# Shaping a nanobody against MraZ

The target was MraZ, a transcriptional regulator from Gammaproteobacteria, and the binder was a 123-residue nanobody.

Target sequence: MLFFRGINSINMDAKGRLAIPKRYRESIAEASENQLVATIDLHSPCLLIYTMDEWEVIERKLMSLPNMDPQARLVQRLLLGHASEMEMDGQGRVLLPSLLREHAKLEKEAILLGQGNKFELWSQEAWDASRPEMLDSASVGDVSESLSSLSL

Starting nanobody: EVQLVESGGGLVQAGGSLRLFCAASGFTGGAYVDSWLRQAPGKRREWVALIISEFFIVYADSVKDRFTISRDNAKNTVSLQMNSLKPEDTAIYFCARMFIDLSNLGGDARTYWGQGTQVTVSS

The site on MraZ included a strand and loop running from I40 to P45, a largely helical stretch from K61 to L78, and the helical residue H103. Numbering is sequential along each chain and follows no antibody scheme.

All structures and binding effects here were computed, not measured. At each step, a script mutated the best design so far, and the result was compared with that design.

## Step 1: A31I

A31 sat in CDR1 of the starting nanobody, which had no reliable pose from which to read contacts. The verdict on A31I was improved predicted binding, and it was kept. A pose emerged with I31 against target V75, probably because the longer side chain reached a nonpolar surface that alanine could not.

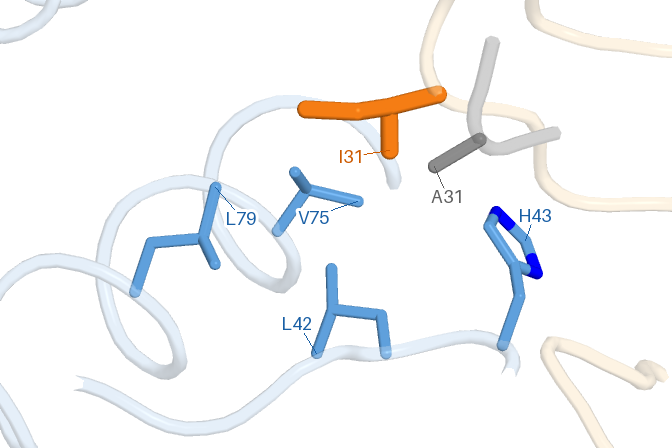
A31I with the old binder laid onto the new pose, showing the old side chain in gray, the new in orange and target L42, H43, V75 and L79 in blue. Here and below, any dashes link polar atoms that lie close in one sampled model; the text follows the consensus of the predictions, so the two can differ.

## Step 2: I52T+S53K+L102I

In CDR2, I52 touched target L42 and L74 and made a backbone hydrogen bond to H43, while S53 hydrogen-bonded to the L42 backbone and touched H43. In CDR3, L102 lay against target K61 and L62, with a backbone hydrogen bond to K61.

Edited this way, the nanobody was predicted to bind less strongly, and the mutations were dropped. No reliable pose remained. Lost nonpolar surface, a long charged side chain or altered branching could each have contributed.

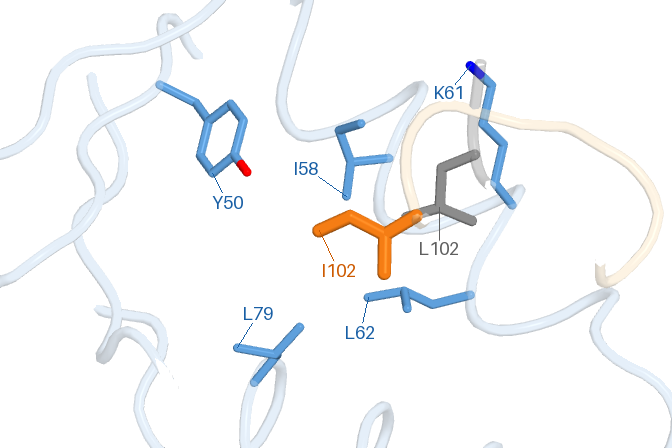
L102I with target Y50, I58, K61, L62 and L79.

## Step 3: F56Y+N104W

F56 in CDR2 nestled among target I40, L42, L78 and H103, and N104 in CDR3 made a backbone hydrogen bond to target K61. With both mutations, predicted affinity held about steady, and neither was kept.

Y56 gained a hydrogen bond to target H103 but left L42, and W104 only grazed K61. Elsewhere, binder I31 reached target L42 and binder L102 reached target I58. Gains and losses may have cancelled.

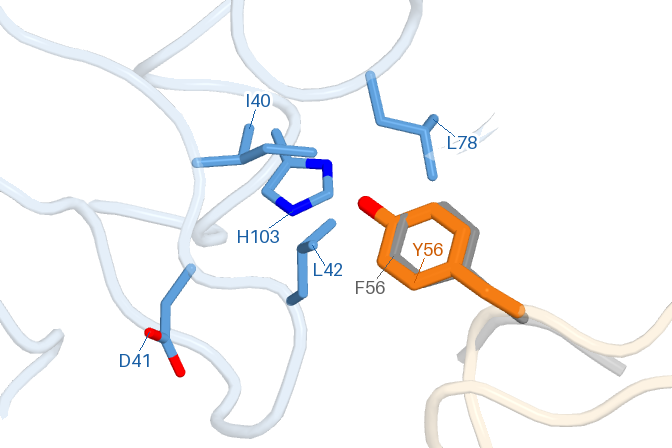
F56Y with target I40, D41, L42, L78 and H103.

## Step 4: Y32M+L102E

Y32 in CDR1 rested on target H43 and made a backbone hydrogen bond to it, while L102 held target K61 and L62. In a phrase, the prediction was far worse, and the pair was discarded.

The nanobody could no longer be placed with confidence. Glutamate might seem a natural partner for target K61, but a charge against nonpolar L62 may have been costly. Its effect could not be separated from that of Y32M.

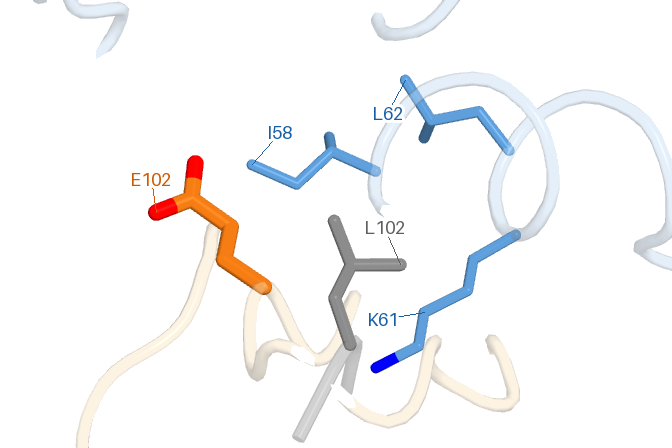
L102E, with the variant laid onto the earlier design's pose, beside target I58, K61 and L62.

## Step 5: Y32N+T111R

Y32 still leaned on target H43, and T111 in CDR3 hydrogen-bonded to target D69. The computed verdict was improved binding, and both mutations were carried forward.

R111 formed a salt bridge with target D69 and a hydrogen bond to Q71, a plausible source of the gain, since arginine offers both reach and a complementary charge. N32 hardly met target H43, but binder I31 and F55 now did, and I31 also reached target L42. The backbone hydrogen bonds of binder I52 and N104 were lost, as was the contact of binder M98 with target A72.

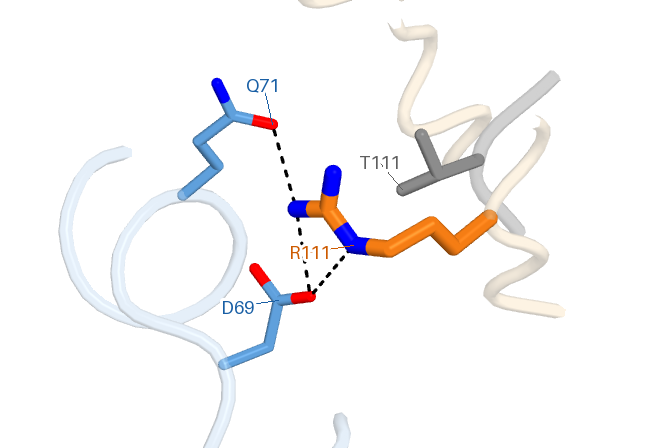
T111R with target D69 and Q71.

## Step 6: I31R

I31 now lay against target L42, H43 and V75. With arginine there, the nanobody was predicted to bind far less strongly, so isoleucine stayed. The variant had no dependable pose. This lone mutation suggested that the largely nonpolar patch could not accommodate a long, charged side chain.

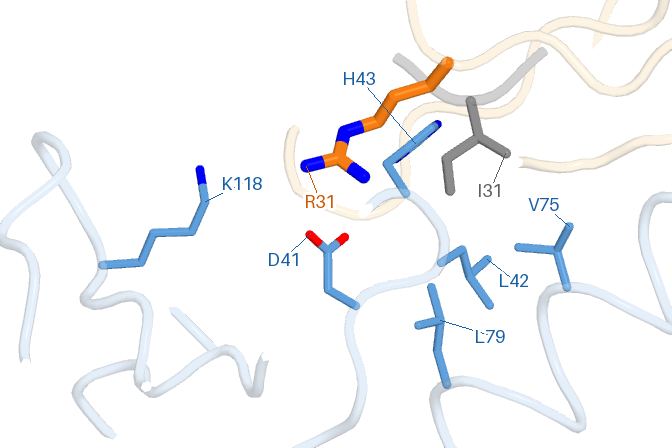
I31R, with the variant laid onto the earlier design's pose, beside target D41, L42, H43, V75, L79 and K118.

## Step 7: N104F

By this point, N104 only brushed target K61. When the binder carried N104F, its expected affinity stayed about level, and the mutation was not adopted. F104 found no stable contact with MraZ, so the added hydrophobic surface apparently had nothing to cover.

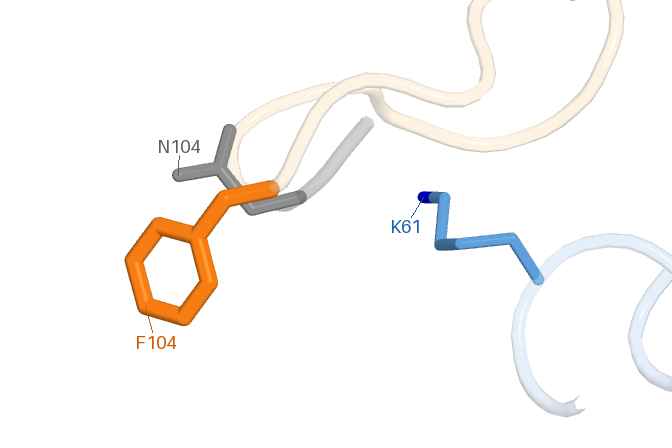
N104F with target K61.

## Step 8: M98L+N104D+D108T

Within CDR3, M98 touched target D69, N104 grazed target K61, and D108 had no consistent partner. In a word, the prediction was better, and all three were kept.

L98 lay against target D69, Q71 and A72, D104 restored the backbone hydrogen bond to K61, and T108 just reached L65. Binder G107 also gained a backbone hydrogen bond to target S64. Branched leucine may have fitted more snugly than methionine, and aspartate may have suited the nearby lysine, but no mutation could be credited alone.

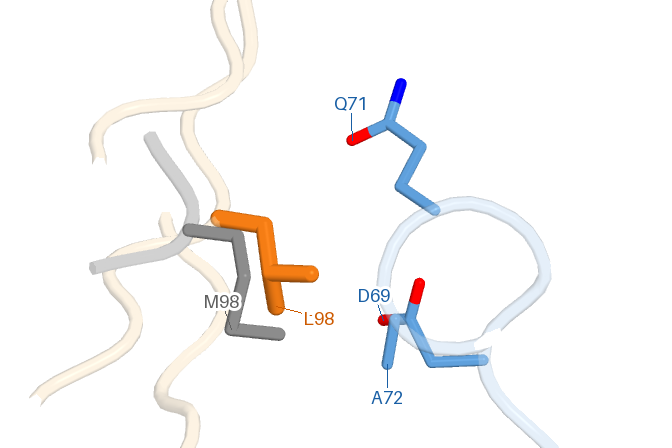
M98L with target D69, Q71 and A72.

## Step 9: S53W+L102W+D104Y

S53 touched target H43 and hydrogen-bonded to the L42 backbone. Binder L102 sat against target K61 and L62, and both it and D104 made backbone hydrogen bonds to K61.

The verdict was greatly reduced predicted binding, and the set was rejected. No trustworthy pose was found. Large rings may have crowded positions 53 and 102, likelier culprits than 104, which had already tolerated aromatic residues.

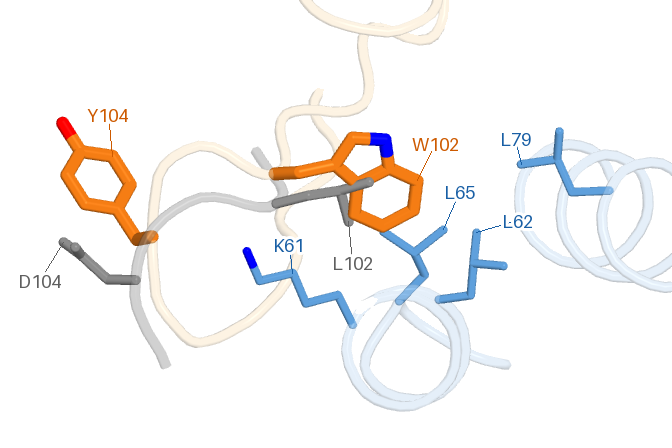
L102W and D104Y with target K61, L62, L65 and L79.

## Step 10: F55T

F55 in CDR2 covered the target loop at H43, S44 and P45. Edited to threonine, the binder was expected to bind less strongly, and F55 was retained.

T55 merely skimmed target H103, while neighboring F56 left target I40 and L42 and picked up L74. The broad ring at 55 probably both covered the loop and helped position F56, which a small polar residue could not do.

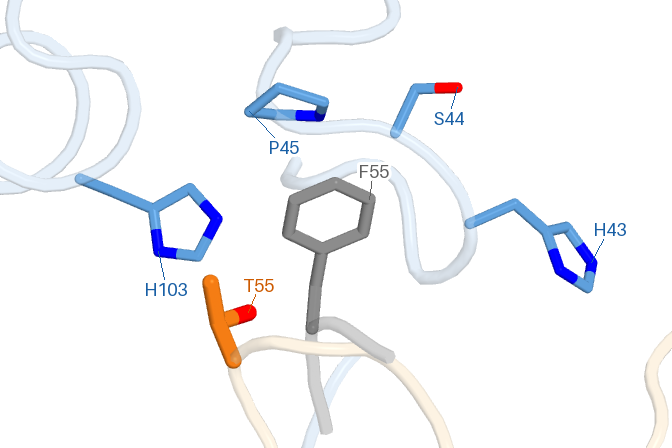
F55T with target H43, S44, P45 and H103.

## Step 11: F55V+F56G

F55 lay along that same loop, and F56 contacted target I40, L42 and L78. With both replaced, predicted affinity fell sharply, and the pair was dropped.

V55 only grazed target L78 and H103, and G56 scarcely reached L78. Binder S35 lost its hydrogen bond to target Q71, binder L50 left target L74, and binder S53 traded its hydrogen bond to target L42 for simple packing. Removing both rings seemed to loosen the surrounding interface too.

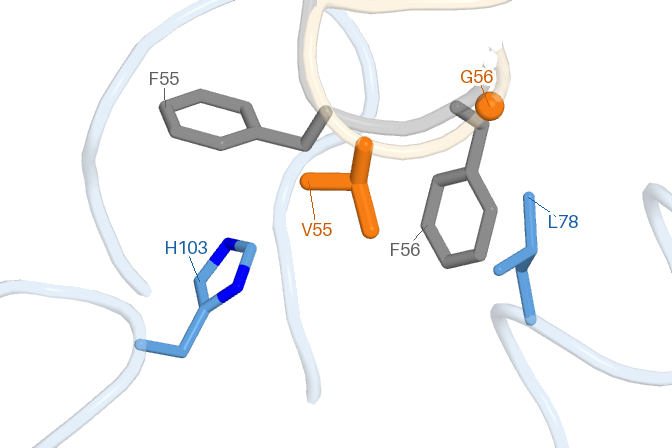
F55V+F56G, with the old binder laid onto the new pose, beside target L78 and H103.

## Step 12: V58Y

V58 in the binder's CDR2 had no lasting contact with MraZ. Summed up in a word, the computed result was better, and V58Y joined the best design so far. Y58 rested on target L74, so its longer aromatic side chain probably bridged a gap that valine had left open.

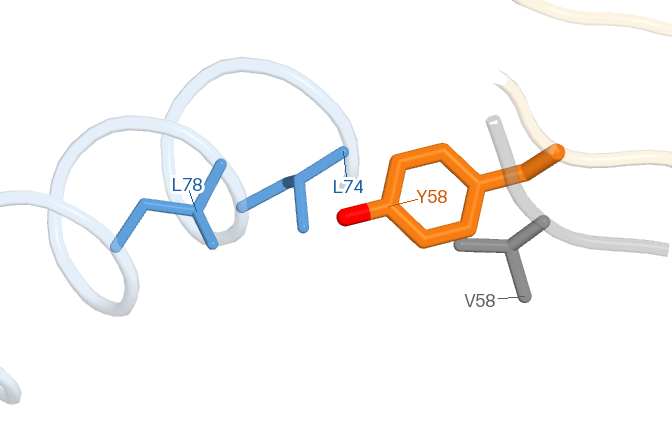
V58Y with target L74 and L78.

## Step 13: F56H

F56 sat among target I40, L42, L78 and H103. The verdict on F56H was reduced predicted binding, so phenylalanine stayed. H56 held on to target L42 and L78 but lost I40 and H103. This mostly hydrophobic patch appeared to prefer a six-membered ring, as in phenylalanine or tyrosine, to the smaller, more polar imidazole.

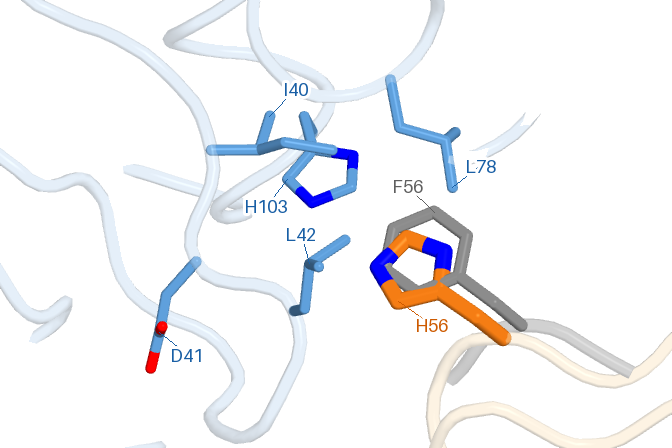
F56H with target I40, D41, L42, L78 and H103.

## Step 14: G30D

G30 in CDR1 made no persistent target contact. With aspartate there, the nanobody was predicted to bind about as strongly, and the mutation was left behind. D30 brushed target H43, and binder L50 lost contact with target Q71. The new charge probably lay too near the edge of the interface to matter.

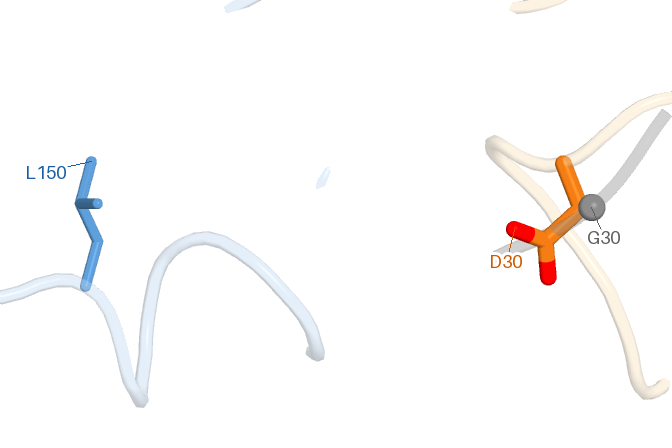
G30D with target L150.

## Step 15: T28G

T28, also in CDR1, had no regular partner on MraZ. With T28G, modelled affinity held about steady, and the best design so far was unchanged. G28 made no stable contact either, consistent with a position outside the binding surface.

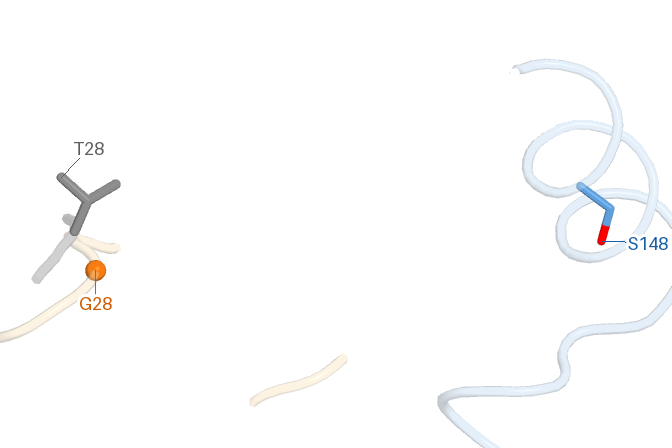
T28G with target S148.

## Step 16: L50I+L102N+R111Y

L50 in CDR2 touched target Q71 and L74, and binder L102 held target K61 and L62. Binder R111 made its salt bridge with target D69 and its hydrogen bond to Q71. In short, the prediction was far worse, and none of these mutations was kept.

The pose shifted. I50 preserved leucine's contacts, but N102 hardly reached target K61. Y111 lay against target P66, D69 and Q71 and hydrogen-bonded to the A72 backbone, with no salt bridge. Binder S35 gained packing against target Q71, while binder L98, G107 and A109 lost contacts with target D69, S64 and P66, respectively. Losing both a nonpolar anchor and a charge pair may have unseated CDR3.

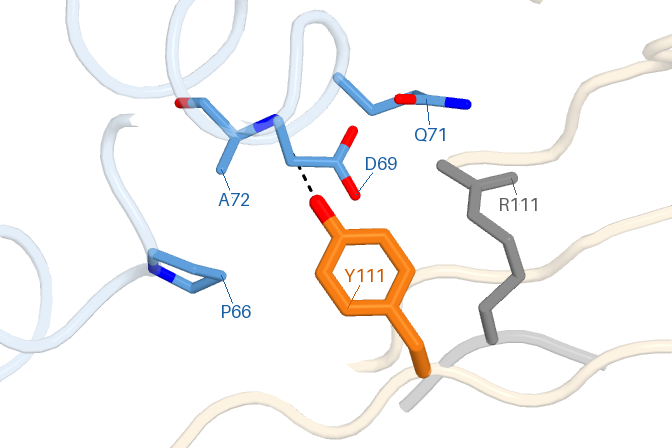
R111Y with target P66, D69, Q71 and A72.

## What MraZ wanted from a binder

The best design overall came from step 12 and carried A31I+Y32N+V58Y+M98L+N104D+D108T+T111R. It was predicted to bind far better than the starting nanobody, with moderate confidence in the modelled interface.

Final nanobody: EVQLVESGGGLVQAGGSLRLFCAASGFTGGINVDSWLRQAPGKRREWVALIISEFFIYYADSVKDRFTISRDNAKNTVSLQMNSLKPEDTAIYFCARLFIDLSDLGGTARRYWGQGTQVTVSS

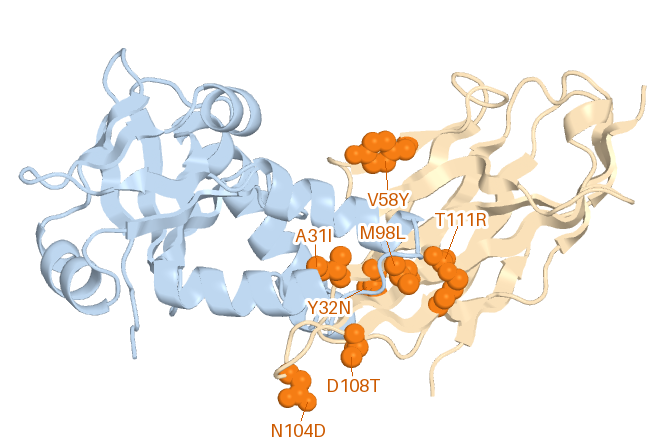
The final complex, with MraZ in pale blue, the nanobody in pale orange and side chains that differ from the start as orange spheres.

The predictions favored hydrophobic coverage of the target's I40 to P45 segment and its helical residues L74, V75 and L78. Single mutations gave the clearest support, favoring isoleucine at binder position 31, phenylalanine at 55 and 56, and tyrosine at 58. Tyrosine also appeared tolerable at 56. Binder L50, I52 and I100 added nonpolar contacts, while the small polar S35 and S53 hydrogen-bonded to target Q71 and the L42 backbone, respectively.

In CDR3, the predictions favored leucine at 98 and 102, arginine at 111 opposite target D69, and backbone hydrogen bonds to target K61 and S64. These preferences were less certain because they came from combined mutations. Every variant that replaced L102 fared worse, for example, but each also carried other changes.

The predictions argued against arginine at binder position 31, smaller side chains at 55 or 56 and, more tentatively, any disturbance of L102. Mutations that found little or no target surface, such as T28G, G30D and N104F, brought no predicted benefit.